Designing a minibinder against a DUF306 domain-containing protein

A glutamine at the end of a helix, able to both donate and accept hydrogen bonds, sits beside a largely hydrophobic patch on the target, a DUF306 domain-containing protein from Algimonas. The binder is a three-helix protein of 63 residues.

Target sequence: MRNFALAAFASATILSACGGGAPKTQAELLLGEWDQTAPVTITQDGQTVIISEGELEYDEDGTSEGEALMTITTMPAEINAFRIKGNTTYVLAGNALTETLTSGTVTAVGDTAQAIQIAELIQASMMQVPTSSSTIVSLDKDTLVVRENESGAEITYKRD

Starting binder sequence: SNSDFLRFLIQVIRFFLRFKGFDDSDNAEEIEDLLDRLERAVKDGNEEEAEELLDQLRDILRR

Computed backbone of the complex, before any changes:
Amino acid sequence: MRNFALAAFASATILSACGGGAPKTQAELLLGEWDQTAPVTITQDGQTVIISEGELEYDEDGTSEGEALMTITTMPAEINAFRIKGNTTYVLAGNALTETLTSGTVTAVGDTAQAIQIAELIQASMMQVPTSSSTIVSLDKDTLVVRENESGAEITYKRD
Amino acid sequence: SNSDFLRFLIQVIRFFLRFKGFDDSDNAEEIEDLLDRLERAVKDGNEEEAEELLDQLRDILRR
């Protein structure tokens, strides 16, 4: 059977295609769940914002989800904290990460009418710019560092 | 006060839009105009105009 020699060659091909021993691509390394390691402070337009408690998940189907706590330190404490959640579709090309929101919610941590009103308007504002552009600064099996290109903000994540 | 709250609100919306790279959105010019007019109405103590502009801002942000 001449095809048995080709089957032996095909078996070697299958072994070389096995990802268990081969280095992962960036796209493969991005997949899974990530937890923010340290708060990030952004100061712009007279506001100081802390991003913390970030969680990300990148899925094989080109979707992602994330959440974080946003604290606006220049506002009174009773109205200054918001949970942001989002679902995206994403494209990774080299180190260029493009994410497009498919849904987003902003929930006030406080329960006052003022906090709820602010959360509503932040939620509407995030949907005005559904596509964001980021650069992967560093990515390995344990660590992800992403820079948001517009603000220059860098956030470090550890694999969950 | 309501005027302090509205000043904070305007600043927070501007910050978030600028952080997300708002400058080329289809609505960017209209939203910036509304924010400028809202800020002026708040500074001038024109509560009726401020509420009307805030409603217009909500509507355009939800489109």

That glutamine, target Gln128, initially hydrogen-bonds to binder Asn27 and to the backbone of binder Ile60 and Leu61. The binder's first helix lies across the patch, which includes target Ile72, Met75, Ile118, Leu121 and Ile122. Every structure here, and every gain, loss or lack of effect, is estimated by computation rather than measured. Edits are always to the binder, and each mutant is built on, and compared with, the running best.

The first mutant combines F5Y, F8M and Q11D in helix 1. Phe5 rests on target Ile79, Gln114, Gln117 and Ile118, Phe8 on target Met75 and Pro76, and Gln11 hydrogen-bonds to target Gln47. The modelled interface improves, and all three edits are kept. Tyr5 adds hydrogen bonds to target Gln117 and the backbone of Gln114, Met8 covers the same residues as its predecessor, and Asp11 all but loses contact. The new bonds may help, but no edit is isolated.

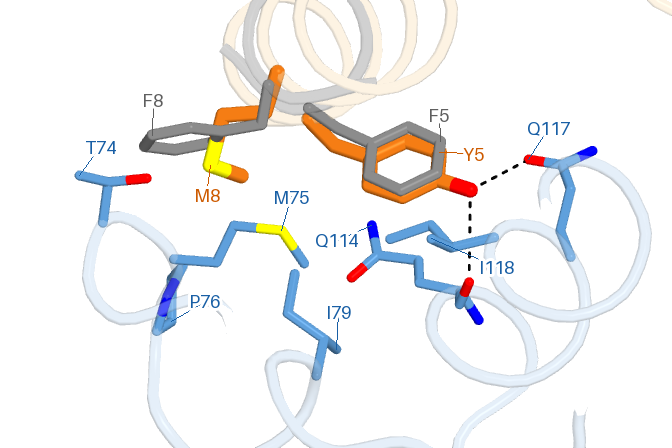
F5Y and F8M near target Met75, Pro76, Gln114 and Gln117, with old side chains gray, new ones orange and target residues blue. These views use one predicted model apiece and draw its polar contacts as dashes; the text follows the consensus of the predictions, so the two can differ.

Next come K20T in helix 1 and N27V and I31T in helix 2. In the running best, Lys20 only grazes the target, including Val129, while Asn27 and Ile31 brush target Gln128. The modelled interaction is essentially unchanged, and the edits are dropped. Thr20 settles against Val129, but binder Leu17 and Leu61 stop packing on Gln128, so gains and losses may cancel.

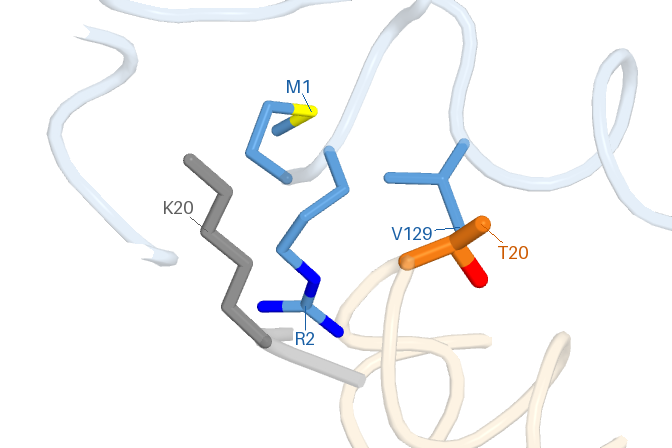
K20T near target Met1, Arg2 and Val129, with the old binder superimposed on the new pose.

I13L and K20L both alter helix 1, where Ile13 lies against target Leu121 and Lys20 is still loosely engaged. The pair is predicted to stabilize the complex and joins the running best. Leu13 keeps the Leu121 contact, Leu20 packs on target Ser125 and Val129, and binder Arg18 forms a salt bridge with target Asp45. A nonpolar side chain plausibly suits Val129 better than lysine does, though either edit could contribute.

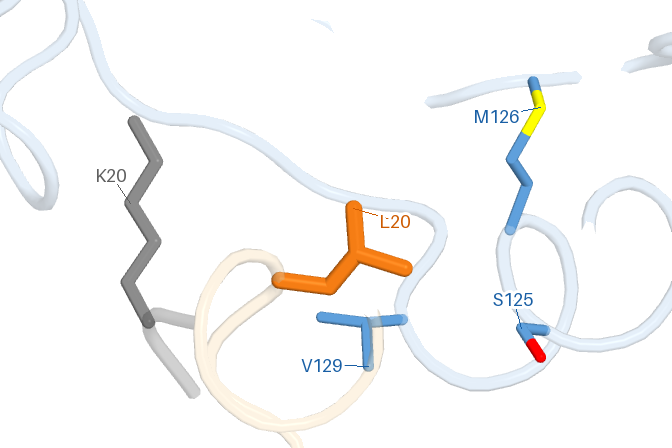
K20L near target Ser125, Met126 and Val129, with the old binder superimposed on the new pose.

F22I changes the loop after helix 1, where Phe22 leans on target Gln128 and Val129. The modelled interaction gets stronger, so Ile22 is carried forward. It packs only on Gln128, and binder Leu61 loses its packing on that residue. A reduced set of contacts does not explain the gain.

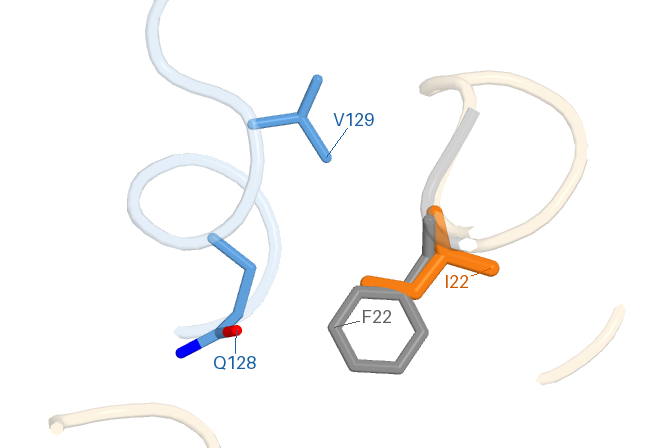
F22I beside target Gln128 and Val129.

The following mutant pairs Y5S with D24N. Tyr5 packs and hydrogen-bonds around target Gln114 and Gln117, and Asp24, in the loop, forms a salt bridge with target Arg2. The modelled interface deteriorates sharply, and neither edit is kept. Ser5 scarcely reaches Gln114, and the uncharged Asn24 cannot make the salt bridge. Removing a large ring probably costs much packing, but the two losses cannot be separated.

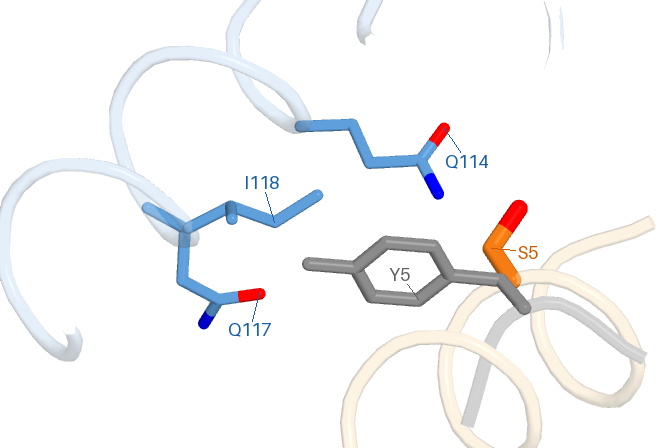
Y5S beside target Gln114, Gln117 and Ile118.

R63Y replaces the binder's C-terminal residue, which makes only glancing contact with target Gln128. This edit is predicted to destabilize the complex severely and is discarded. Tyr63 is just as detached. Binder Arg58 and Leu61 lose packing on target Leu121 and Ala124, respectively, while other packing appears at Gln128 and Val129. Helix 3 may have shifted, but the contacts hardly account for so large an effect.

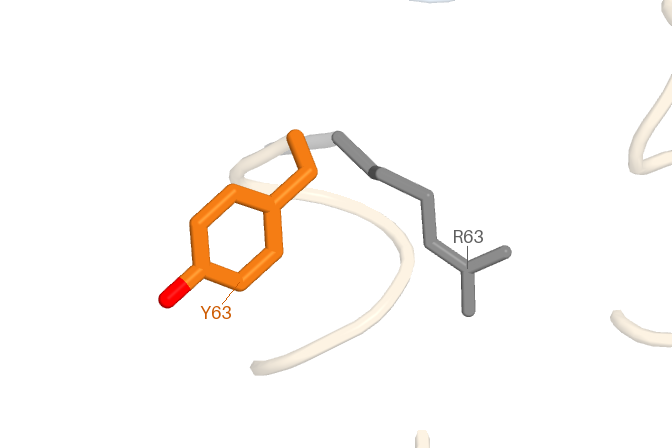
R63Y, with no target residue near enough to be drawn.

L20F, N27Y and N46D are tried together. Leu20 packs on target Ser125 and Val129, Asn27 now hydrogen-bonds to target Gln128, and Asn46 sits in a loop without lasting target contact. The modelled interaction gets weaker, so the running best stands. Phe20 trades Val129 for target Ile122 and Met126, Tyr27 loses the hydrogen bond, and Asp46 remains out of contact. Either aromatic ring could be too bulky for its position.

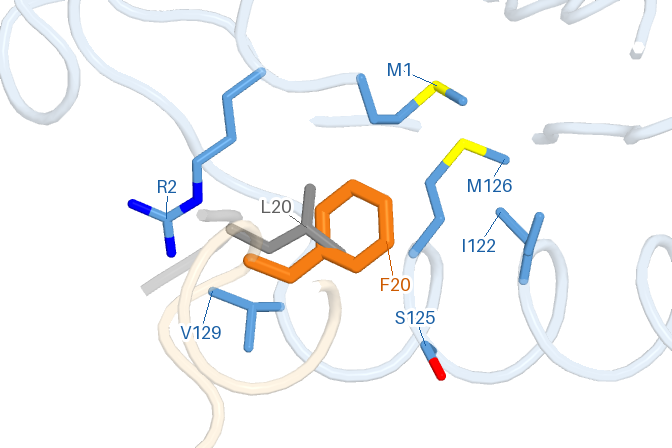
L20F among target Ile122, Ser125, Met126 and Val129.

F19V shrinks a helix 1 residue that rests on target Ile42 and Ser151. The modelled interface holds steady, and the edit is not adopted. Val19 merely skims target Gln44, Glu150 and Ser151, which suggests that the ring contributes little despite its contacts.

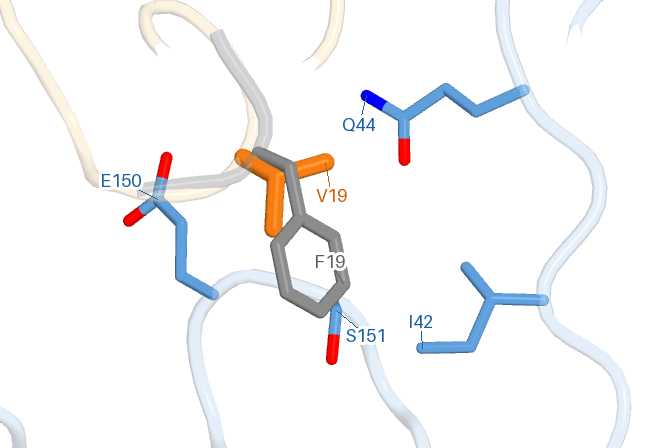
F19V near target Ile42, Gln44, Glu150 and Ser151.

Another mutant carries M8F, D24N and L61N. Met8 touches target Met75, Pro76 and Ile79, and Asp24 pairs with target Arg2. Leu61, in helix 3, packs on target Ala124 while its backbone bonds to Gln128. The modelled interface deteriorates drastically, and the mutant is set aside. It has no reliable pose from which to read contacts. Since the starting design accommodates Phe8, suspicion falls more on the lost charge at 24 or the polar replacement at 61.

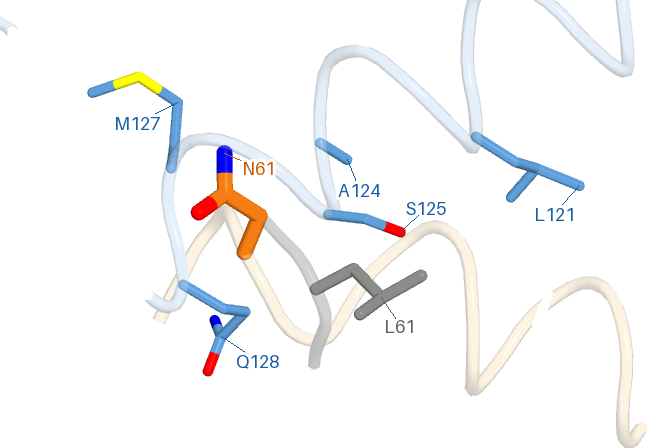
L61N near target Leu121, Ala124 and Gln128, with the mutant superimposed on the earlier design's pose.

L13R puts a charged residue where Leu13 meets target Leu121. It is predicted to destabilize the complex greatly and is rejected. Again the binder cannot be placed with confidence. Isoleucine and leucine both fit here, so the likely problem is the cost of burying a charge against a hydrophobic surface.

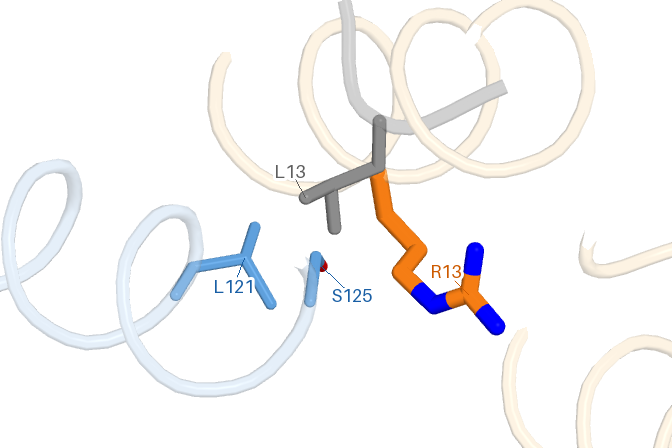
L13R beside target Leu121 and Ser125.

I60V removes a methylene group from a helix 3 residue that meets target Gln128 through a backbone hydrogen bond. The modelled interface improves, and Val60 enters the running best. The same bond persists, so the contacts offer no explanation; the effect may arise within the binder's own packing.

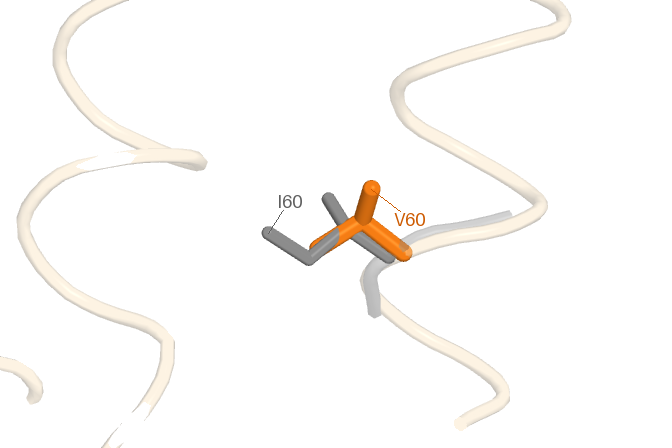
I60V, with no target residue within drawing distance.

L20T is then combined with R58Q. Leu20 packs on target Ser125 and Val129 and makes a backbone hydrogen bond with target Arg2, while Arg58, in helix 3, lies on target Leu121. The modelled interaction gets weaker, and both edits are dropped. Gln58 still packs on Leu121, but Thr20 has only marginal contacts. Threonine may fill this space less well than leucine, although the lost charge at 58 could also matter.

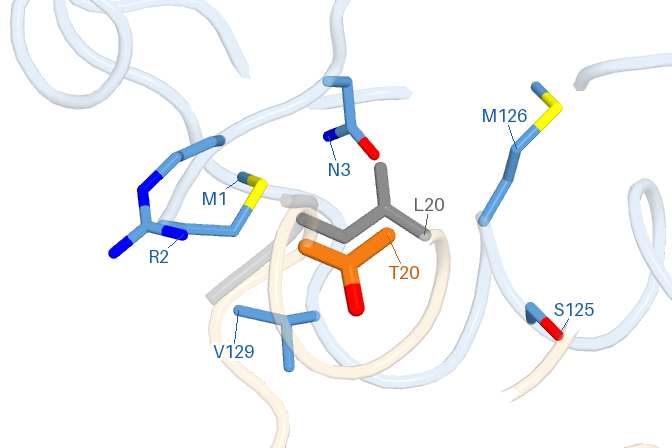
L20T near target Arg2, Ser125, Met126 and Val129.

L17F enlarges a helix 1 residue that sits against target Ser125. The predicted stability is about the same, and Leu17 stays. Phe17 also packs on Ser125, while contacts elsewhere are reshuffled: binder Tyr5 gains target Ile79, for example, but binder Ser25 loses its hydrogen bond to target Gln128. The extra bulk seems tolerated without net benefit.

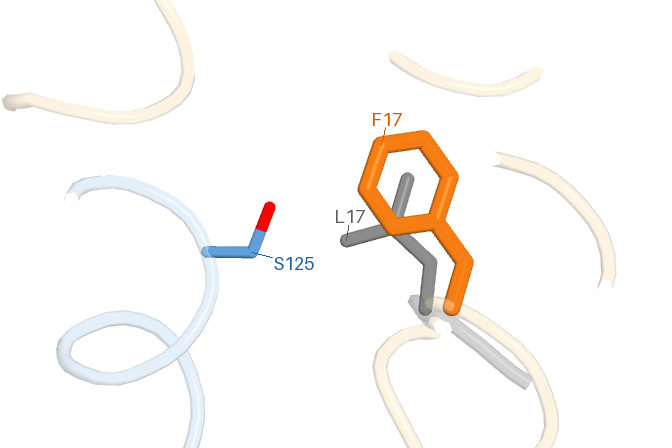
L17F beside target Ser125.

S25R and L61Y alter two partners of target Gln128. Ser25 hydrogen-bonds to it from the loop, and Leu61 does so through its backbone while packing on target Ala124 and Ser125. The modelled interface deteriorates badly, and the running best is retained. No dependable pose emerges. Both replacements are larger and might crowd the glutamine's surroundings, but neither can be blamed individually.

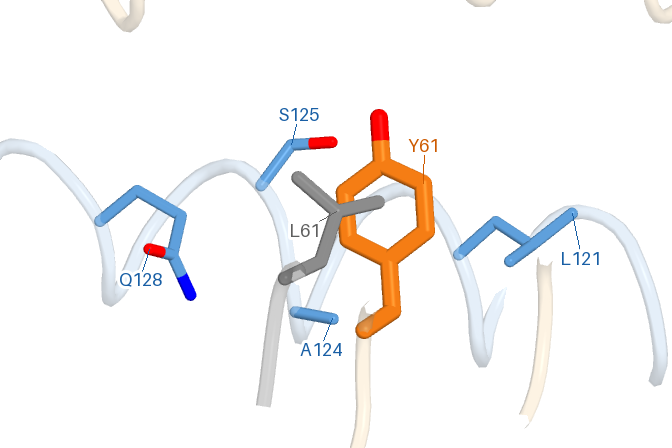
L61Y near target Leu121, Ala124, Ser125 and Gln128.

Y5F and F19I return to helix 1. Tyr5 hydrogen-bonds to target Gln114 and Gln117, and Phe19 contacts target Arg2, Phe4, Ile42 and Ser151. The modelled interaction neither strengthens nor weakens appreciably, so the edits are not kept. Phe5 gives up the hydrogen bonds but packs on target Ile79, Gln114 and Ile118, while Ile19 largely withdraws. Unless the edits offset each other, the ring at position 5 matters more than its hydroxyl.

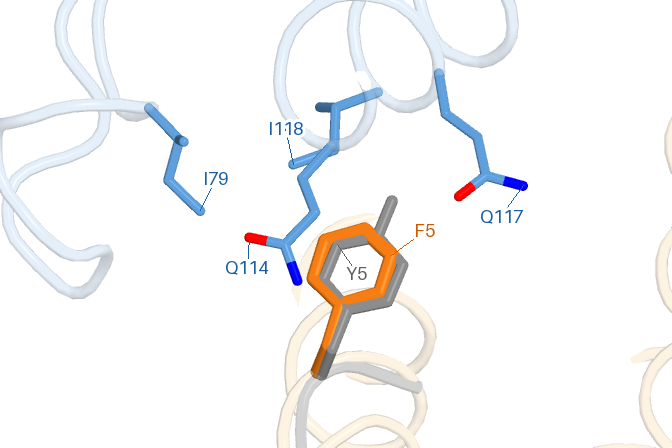
Y5F among target Ile79, Gln114, Gln117 and Ile118.

N27T changes the helix 2 asparagine that hydrogen-bonds to target Gln128. The edit is predicted to destabilize the complex, and Asn27 remains. Thr27 makes only faint contact, and binder Ser25 and Ile31 also lose their hold on Gln128. The amide probably supports this network in the present design. The neutral mutant containing N27V came from a design in which Asn27 lacked that bond.

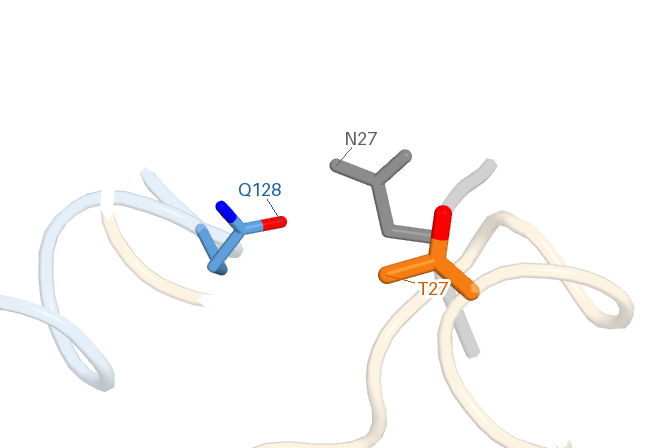
N27T beside target Gln128.

R18K and F19A edit neighbours in helix 1. Arg18 at this stage only brushes target Arg2 and Asp45, and Phe19 packs as before. The modelled interface is effectively unaltered, and the running best is unchanged. Lys18 forms a salt bridge with Asp45, while Ala19 packs on target Phe4 and makes a backbone hydrogen bond with Arg2. Position 19 again appears to need no large side chain.

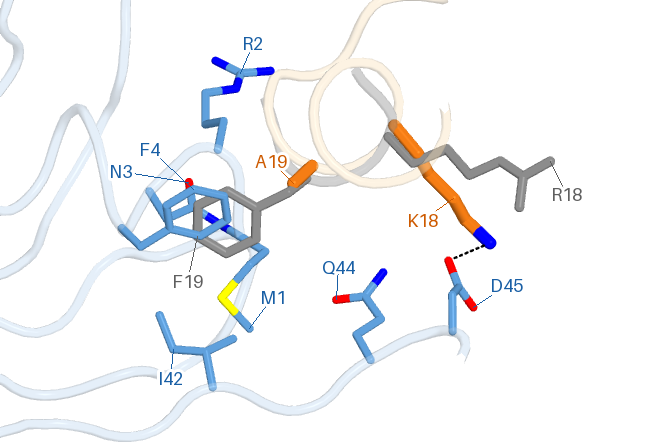
F19A and R18K near target Arg2, Phe4, Ile42 and Asp45.

F19V reappears alongside D24R. Phe19 still rests on target Arg2, Phe4, Ile42 and Ser151, whereas Asp24 now only grazes target Met1. The modelled interaction gets stronger, and both edits are kept. Val19 makes little contact, Arg24 hydrogen-bonds to the backbone of target Thr131, and binder Tyr5 and Leu9 gain packing on target Ile79 and Ile118, respectively. Because F19V alone was neutral in an earlier design, the long reach of arginine is the likelier source of the gain.

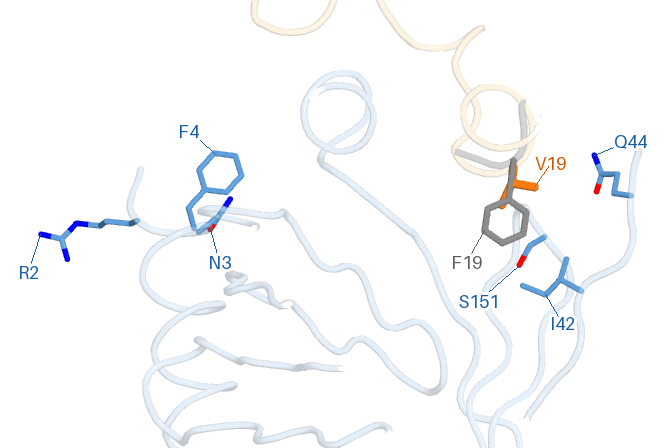
F19V near target Phe4, Ile42, Gln44 and Ser151.

This mutant is the best design overall, carrying F5Y, F8M, Q11D, I13L, F19V, K20L, F22I, D24R and I60V. Its interface is confidently modelled and greatly improved over the start.

Final binder sequence: SNSDYLRMLIDVLRFFLRVLGIDRSDNAEEIEDLLDRLERAVKDGNEEEAEELLDQLRDVLRR

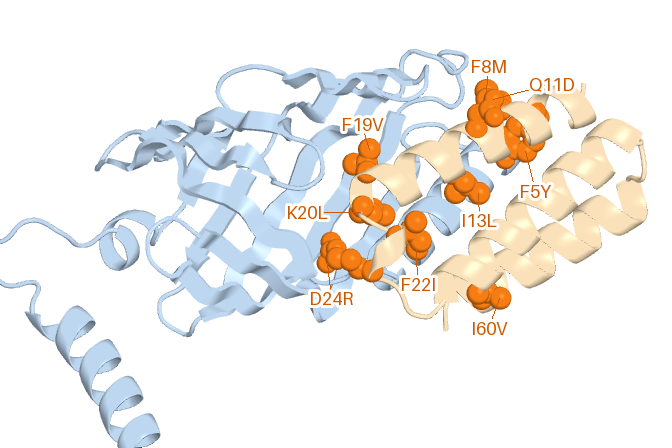
The final complex, with the target pale blue, the binder pale orange and side chains that differ from the start as orange spheres.

For this target, the predictions favor a hydrophobic face on the binder's first helix. They point to an aromatic ring at position 5, against target Gln114 and Ile118, an aliphatic residue at 13, against target Leu121, and leucine at 20, against target Ser125 and Val129. Binder Met8, Leu9, Val12, Phe15 and Phe16 complete that face, though none is tested alone. Positions 17 and 19 allow some variation in size.

Around target Gln128, the predictions favor hydrogen bonds from binder Ser25, Asn27 and the backbone of Val60 and Leu61, with Ile22 packed alongside. Arginines serve the rim: binder Arg18 pairs with target Asp45, binder Arg58 and Arg62 pair with target Glu120, and binder Arg24 reaches the backbone of target Thr131. The clearest things to avoid are arginine at 13, threonine at 27 and tyrosine at 63. Shrinking position 5 or replacing Leu61 also looks risky, although that evidence comes only from combined edits.